# Side-chain swaps in a minibinder against a bacterial nucleotidyltransferase

The target is a bacterial nucleotidyltransferase, or possibly one domain of it.

Target sequence: MKDEIAYSITSLRSAHAALSEGIRLAMDELDHDGVIQRFEFTFELLWKTYKLYLDFQGIQADSPRASLKEAFRLGLIGEEALYLDMLEDRNLASHVYKREIAEAIYGRIVSFYKAAIGRALETLEDRFKGE

The binder is a helical miniprotein of 67 residues.

Starting sequence: MISKRKLQVPLWGLLTFLMDEMDIISVTKMADVFLDFFDDDDEEASEEELQEFLEKVWKVYDDFKNQ

Here is the predicted structure of the unmutated complex.
């Protein structure tokens, strides 16, 4: 269990780094689409890591939404509404969508989501290190 | 040779689709395969490199389905 969580956190760190690098290098709409896909991946890893960590704490959360709400209650994230917005955008990004919608999602990733995930990752790492 | 930039959306999209049904350990193994392919300094992949990548993706998924 702890080894699985540690492995998951390491992968999440790498995914967040890849997202951050994608944002730094992005120049055109094809790059923005790549950033959106890296966000989807990073966010999926994040909530599944929370699910695994919660299970380790004896807390069952059977959905992305439940995992995020429980993570907020435990203080693993400080911005519940923002993470629910991320979930909505992850779901929206998984469908055929218009360029305008894609650029709006990209803007929120750059302005809010990348940094929020970074803070969440730091908190998770600190909590797990104390285990 | 094929541009990794042009592959980003289709291949990361495939990853997102596969991850939805997979457990976290399988997801993490899949993540390592994708990150290794896309995070190196090479902007292009040979057909052989792409084939090797797809074989690794299939292997991780197949292992998940058979556990």
């Amino acid at each position: 269990m702890k080894d699985e969580i540690a492995y998951s956190i390491t992968s999440l760190r790498s995914a967040h780094a890849a997202l951050s690098e994608g944002i730094r290098l992005a120049m055109d709409e094809l790059d923005h689409d790549g950033v959106i896909q890296r966000f989807e991946f990073t966010f999926e890893l994040l909530w599944k890591t929370y699910k695994l960590y919660l299970d380790f704490q004896g807390i069952q959360a059977d959905s992305p939404r439940a995992s995020l709400k429980e993570a907020f209650r435990l203080g693993l994230i400080g911005e519940e509404a923002l993470y629910l917005d991320m979930l909505e955008d992850r779901n929206l990004a998984s469908h055929v969508y218009k360029r305008e919608i894609a650029e709006a999602i990209y803007g929120r990733i750059v302005s809010f989501y990348k940094a929020a995930i970074g803070r969440a990752l730091e908190t998770l790492e600190d909590r797990f290190k104390g285990e | 040779m094929i541009s990794k930039r042009k592959l980003q959306v289709p291949l990361w999209g495939l990853l997102t689709f596969l991850m939805d049904e997979m457990d976290i350990i399988s997801v993490t193994k899949m993540a390592d395969v994708f990150l290794d392919f896309f995070d190196d300094d090479d902007e292009e992949a040979s057909e052989e490199e792409l084939q090797e990548f797809l074989e690794k993706v299939w292997k991780v998924y197949d292992d998940f389905k058979n556990q």

The target's site is mostly helical. It offers the hydrophobic side chains of Y7, L30, F41, L45 and L52, along with acidic D28, D31, D33, E40 and E44 and basic R38, K48 and R90.

All structures and binding effects described here are computed, not measured. Each mutant is made from and compared with the parent sequence, meaning the best design up to that point.

## W12R/L15F/M22D

What happens with W12R/L15F in helix 1 and M22D in the following loop?

Prediction: Computed binding goes down, and the starting design remains the parent sequence. There, binder W12 rests against target Q37 and F41, binder L15 also meets F41, and binder M22 shares a backbone hydrogen bond with target K48. The mutant has no reliable pose; putting charge beside an aromatic surface may contribute.

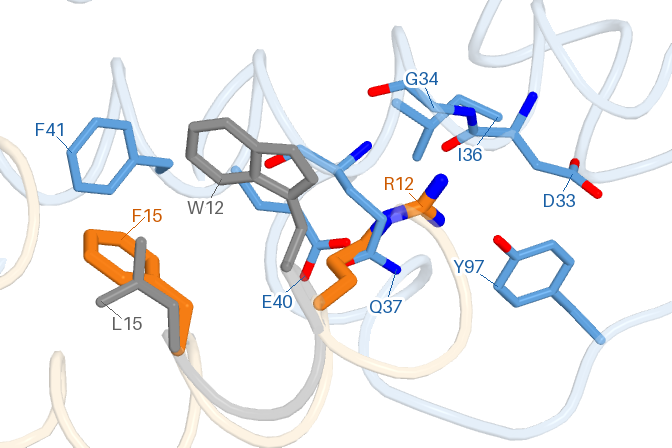
W12R/L15F is overlaid on the parent's pose near target Q37 and F41, with old side chains gray, new ones orange and target residues blue. Here and below, any dashes link polar atoms that lie close in one sampled model; some don't hold up in repeat predictions, and the text doesn't count them.

## L15A/L35F/D39E

How does shrinking binder L15 while enlarging L35 and D39 in helix 2 affect binding?

Prediction: Computed binding is essentially unchanged, so the parent sequence stays. Binder A15 loses leucine's contact with target F41, while binder F35 adds target A18 to its existing partners. Binder position 39 stays marginal. The loss and gain may offset each other.

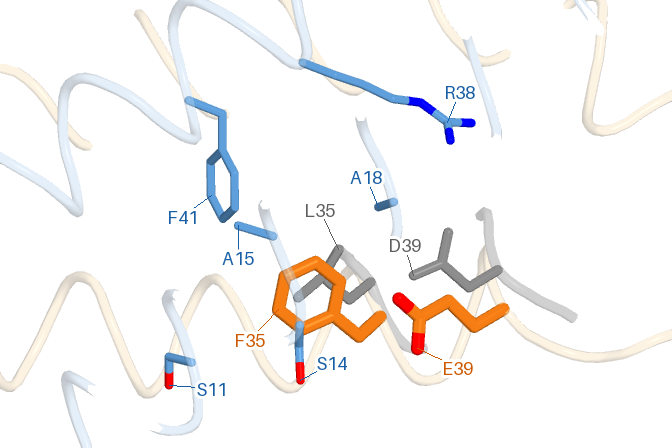
L35F/D39E is shown with target S14, A15, A18 and F41.

## W12Y/I24Q/L35H

What follows from tyrosine at 12, glutamine at 24 and histidine at 35?

Prediction: The swaps are predicted to weaken binding and are dropped. In the parent sequence, W12 and L35 both touch target F41, and binder I24 lies against target S8, K48 and L52. The mutant cannot be placed with confidence, but greater polarity plausibly suits these packing positions poorly.

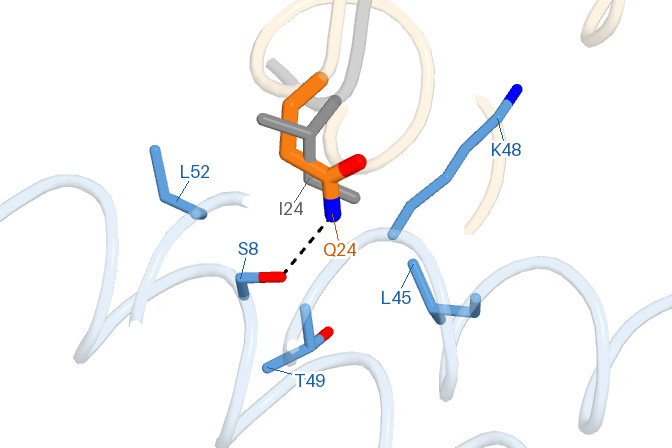
I24Q appears among target S8, L45, K48 and L52.

## D20R/T28L/F38Y

How does the interface respond to D20R in helix 1 with T28L/F38Y in helix 2?

Prediction: The modelled interface improves, and this mutant becomes the parent sequence. Binder D20 sits near the like-charged target E44; its replacement forms a salt bridge with target E40 and a hydrogen bond to S94, despite lying against positive R90. Binder L28 packs against target Y7 and S8 and adds a backbone hydrogen bond with Y7. Either ring at binder position 38 only grazes target R38. Charge matching and fuller packing may both help.

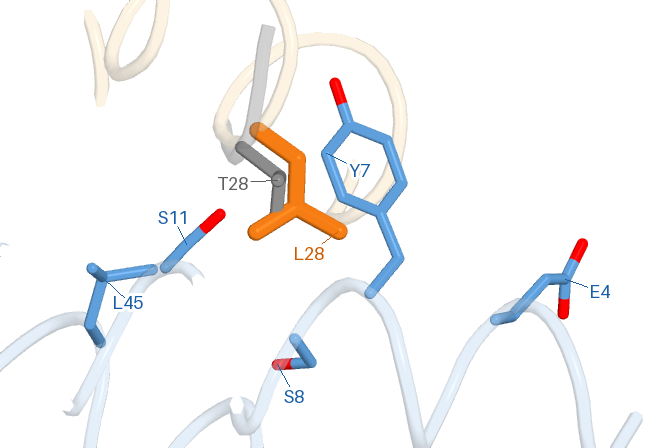
T28L is shown beside target Y7, S8, S11 and L45.

## V9L/G13F/R20E

What do two larger side chains and a charge reversal do in helix 1?

Prediction: Computed binding falls, leaving the parent sequence in place. Its V9 touches target D33, its G13 skims target Q37, and its R20 pairs with target E40. No dependable pose emerges for the mutant, though glutamate at 20 would probably be repelled by the nearby target acids.

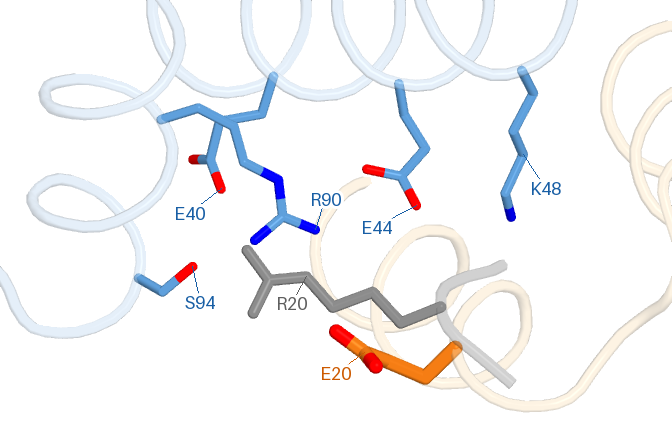
R20E is drawn with target E40, E44, R90 and S94.

## M19H/L28W/K29W

What is the effect of histidine at 19 and neighbouring tryptophans in helix 2?

Prediction: The modelled interface deteriorates sharply, and the swaps are discarded. Binder M19 ordinarily contacts target F41, E44 and K48, while binder L28 and, faintly, K29 meet target Y7. The mutant's placement is uncertain. Histidine lacks methionine's flexible nonpolar reach, and tryptophan may be too large for leucine's space.

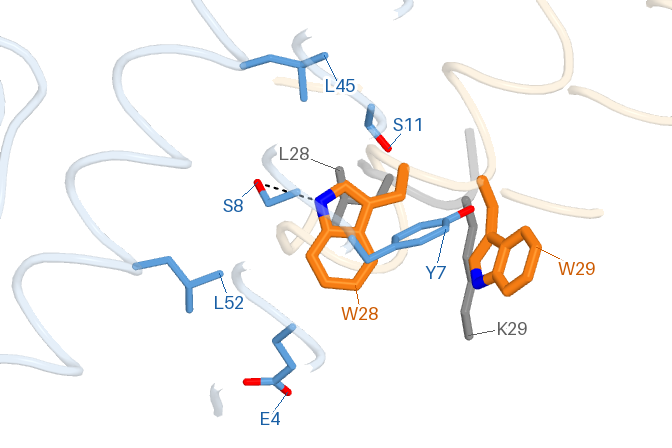
L28W/K29W appears near target E4, Y7, S8 and L45.

## Q8E/G13P/R20K

How does helix 1 fare with glutamate at 8, proline at 13 and lysine at 20?

Prediction: Binding is predicted to weaken, so the parent sequence is retained. Binder E8 gains a salt bridge with target R38 but loses glutamine's hydrogen bond to target D31. Binder K20 keeps the positive charge yet loses arginine's bonds to target E40 and S94. Proline adds no contact and may strain the helix.

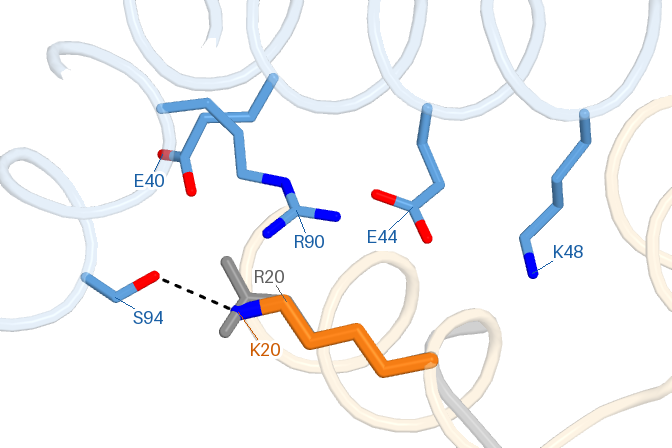
R20K is shown with target E40, E44, R90 and S94.

## W12N/K29I/D32Y

What results from a small amide at 12 together with K29I/D32Y in helix 2?

Prediction: Computed binding drops steeply, and nothing carries forward. In the parent sequence, W12 spans target Q37, R38 and F41, and binder D32 hydrogen-bonds to target Y7, which binder K29 just brushes. The new contacts are unresolved, but asparagine probably cannot cover the surface that a ring does.

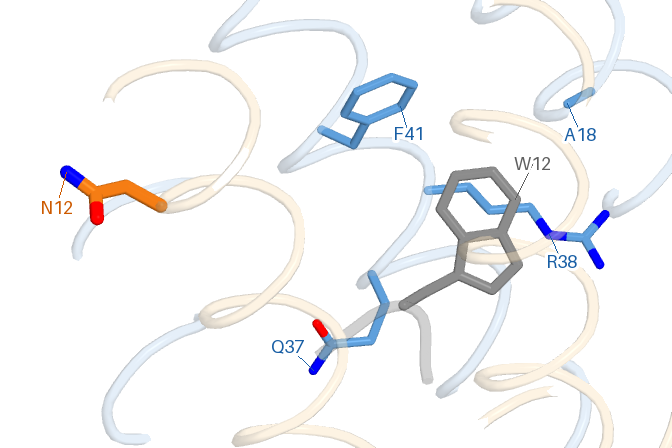
W12N is overlaid on the parent's pose beside target A18, Q37, R38 and F41.

## V27S/D41V/V57A

What happens when swaps fall in helix 2, the next loop and helix 3?

Prediction: Computed binding goes up, and all three enter the parent sequence. Binder V27 hardly reaches target L45, whereas S27 hydrogen-bonds to target K48. Binder positions 41 and 57 have no lasting target contact before or after. The new bond may help, although contacts also shift elsewhere: binder R20 gains packing with target E44, while binder Q8 loses its bond to target D31.

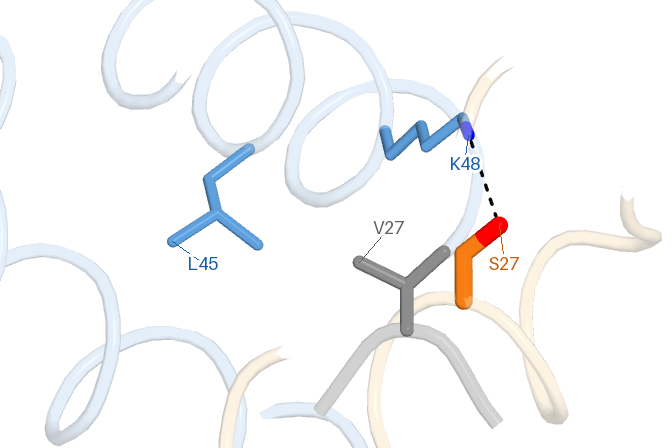
V27S is drawn next to target L45 and K48.

## K6Y/W12F/F37L

How do K6Y/W12F in helix 1 and F37L in helix 2 change binding?

Prediction: This combination is predicted to strengthen binding and becomes the parent sequence. Binder Y6 reaches target L30, where lysine has no steady partner. Binder F12 gives up target A18 but keeps Q37, R38 and F41, and binder position 37 remains off the interface. Added hydrophobic packing, including binder I24 against target L45, may outweigh losses such as the hydrogen bond from binder S27.

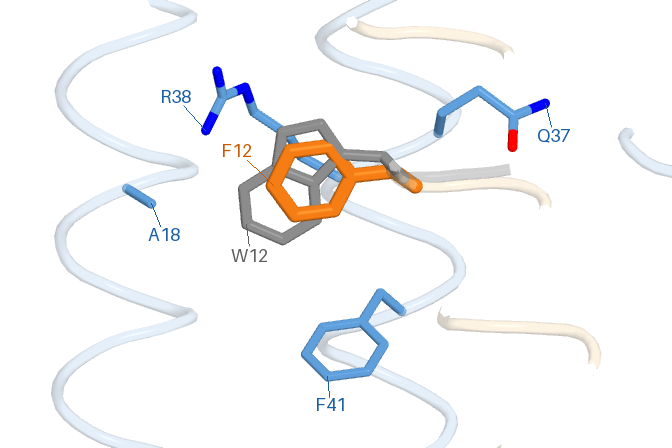
W12F appears with target A18, Q37, R38 and F41.

## R5Y/Y6F/V9K

What if helix 1's positive charge moves from 5 to 9 and Y6 loses its hydroxyl?

Prediction: Computed binding goes down a long way, and the parent sequence stands. Binder R5 forms salt bridges with target D28 and D31, whereas tyrosine hydrogen-bonds and packs with D31 alone. Binder F6 still meets target L30. Binder K9 gains a salt bridge with target D33, which apparently cannot make up for the lost pairing.

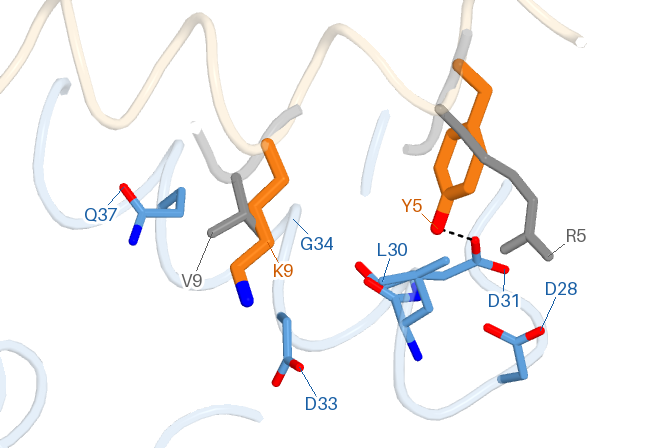
R5Y/V9K is shown with target D28, D31, D33 and Q37.

## Y6F/V9I/A31E

What comes of two conservative swaps in helix 1 and an acid in helix 2?

Prediction: The mutant is predicted to bind far more weakly and is set aside. In the parent sequence, Y6 touches target L30, V9 meets target D33 and Q37, and A31 sits at the edge of target F41. Without a trustworthy pose the cause is open, though a charged glutamate near that ring could be costly.

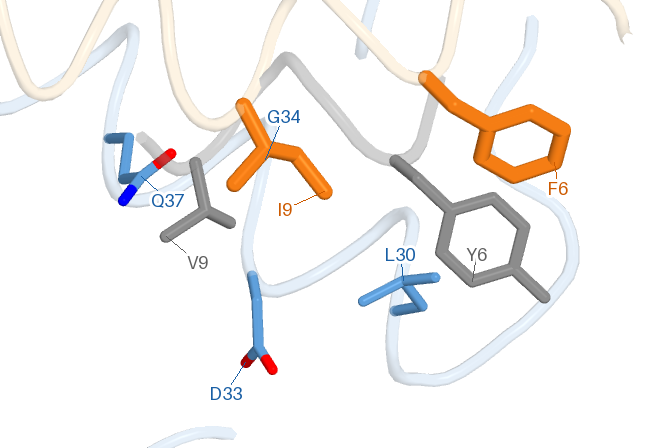
Y6F/V9I is drawn near target L30, D33, G34 and Q37.

## R5Q/I25L/K29R

How does a neutral residue at 5 combine with I25L/K29R in helix 2?

Prediction: A large loss of computed binding leaves the parent sequence unchanged. Binder I25 and K29 both contact target Y7 before the swaps, and no clear pose is found afterwards. Glutamine cannot reproduce binder R5's salt bridges with target D28 and D31, a likely contributor.

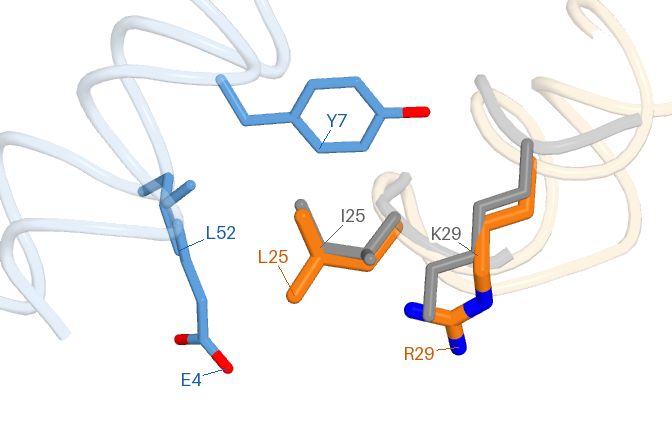
I25L/K29R appears beside target E4, Y7 and L52.

## R5K/V9A/R20E

What do lysine at 5, alanine at 9 and glutamate at 20 do together?

Prediction: They are predicted to weaken binding greatly and are not kept. Binder K5 holds target D31 but loses D28, and binder A9 loses valine's packing against target D33 and Q37. Binder E20 replaces salt bridges to target E40 and E44 with a like charge near E44. Each swap plausibly adds to the decline.

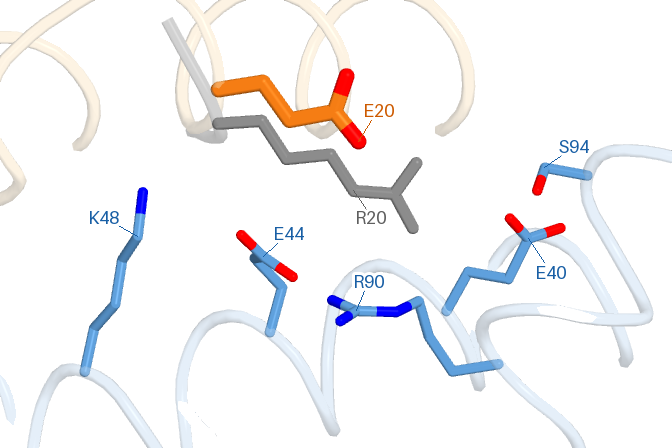
R20E is shown among target E40, E44, K48 and R90.

## T16Y/I25K/D32I

How does the binder respond to T16Y in helix 1 and I25K/D32I in helix 2?

Prediction: The modelled interface deteriorates severely, so the parent sequence continues. Binder T16 hydrogen-bonds to the backbone of target F41, binder I25 lies against target E4 and Y7, and binder D32 hydrogen-bonds to that tyrosine. The mutant's contacts are uncertain, but tyrosine may crowd position 16, and isoleucine's side chain cannot hydrogen-bond.

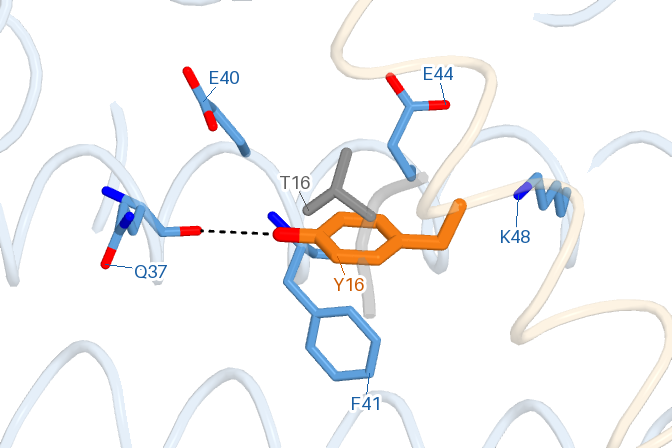
T16Y is drawn with target Q37, E40, F41 and E44.

## Q8T/S26T/D42P

What follows from threonines in helices 1 and 2 and a proline in a loop?

Prediction: Computed binding rises, making this mutant the parent sequence. Binder T8 keeps contact with target G34 and packs against target R38, to which glutamine makes a hydrogen bond. Binder positions 26 and 42 have no steady target partner in either design. The contacts do not clearly explain the gain; proline might stiffen the loop.

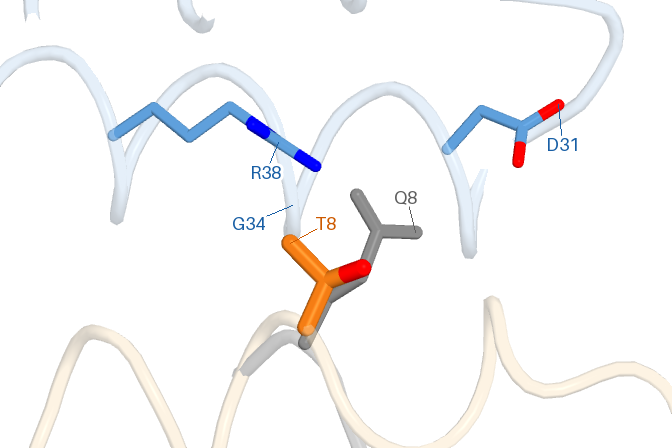
Q8T appears with target D31, G34 and R38.

## I24T/D36N/D40S

What happens when helix 2 takes threonine at 24 and sheds two acids?

Prediction: Binding is predicted to weaken substantially, and the parent sequence is kept. Binder T24 touches target K48 and K51 but loses isoleucine's contact with target L45. Binder M19 also loses packing on target L45 and K48, although other contacts form nearby. Since binder positions 36 and 40 stay off the interface, poorer hydrophobic packing around position 24 is the likeliest explanation.

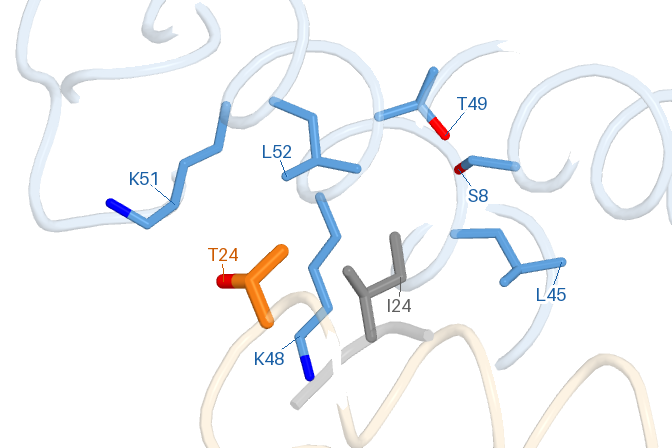
I24T is shown near target L45, K48, K51 and L52.

## The final design and what the target favors

The best design is the mutant made with Q8T/S26T/D42P, which also inherits D20R/T28L/F38Y, V27S/D41V/V57A and K6Y/W12F/F37L. Its computed binding is far better than the starting design's, and its interface is modelled with confidence.

Final sequence: MISKRYLTVPLFGLLTFLMREMDIITSLKMADVFLDLYDDVPEEASEEELQEFLEKAWKVYDDFKNQ

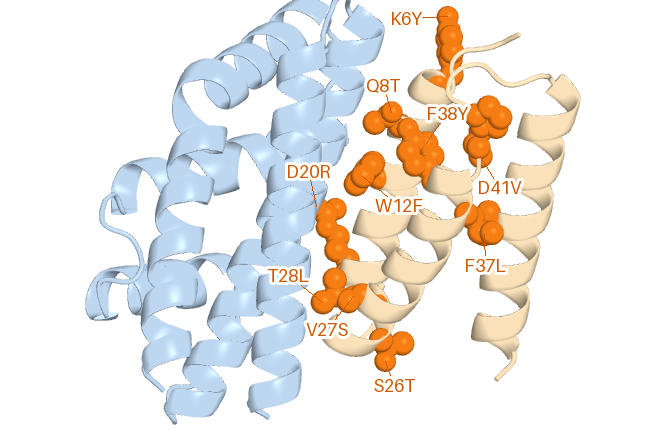
The final complex shows the target in pale blue and the binder in pale orange, with side chains that differ from the start as orange spheres.

Binder helices 1 and 2 carry the interface. Because every mutant combines swaps, preferences at single positions are inferences.

The predictions favor arginine at binder position 5, facing target D28 and D31, and at 20, facing target E44. Between them they favor nonpolar coverage of target F41 by binder F12, L15 and M19, although one mutant tolerates alanine at 15. Binder Y6 covers target L30, while compact T8 and V9 fit against target G34 and D33, respectively.

In helix 2, the predictions favor aliphatic I24 and L28 against target L45, with binder I25, L28 and K29 around target Y7. Binder T16 and D32 supply hydrogen bonds to the target's F41 backbone and to Y7, respectively.

The computed results argue against an acid at binder position 20, lysine in place of either arginine, more polar side chains at 12, 19 or 24, and bulky rings at 16 or 28.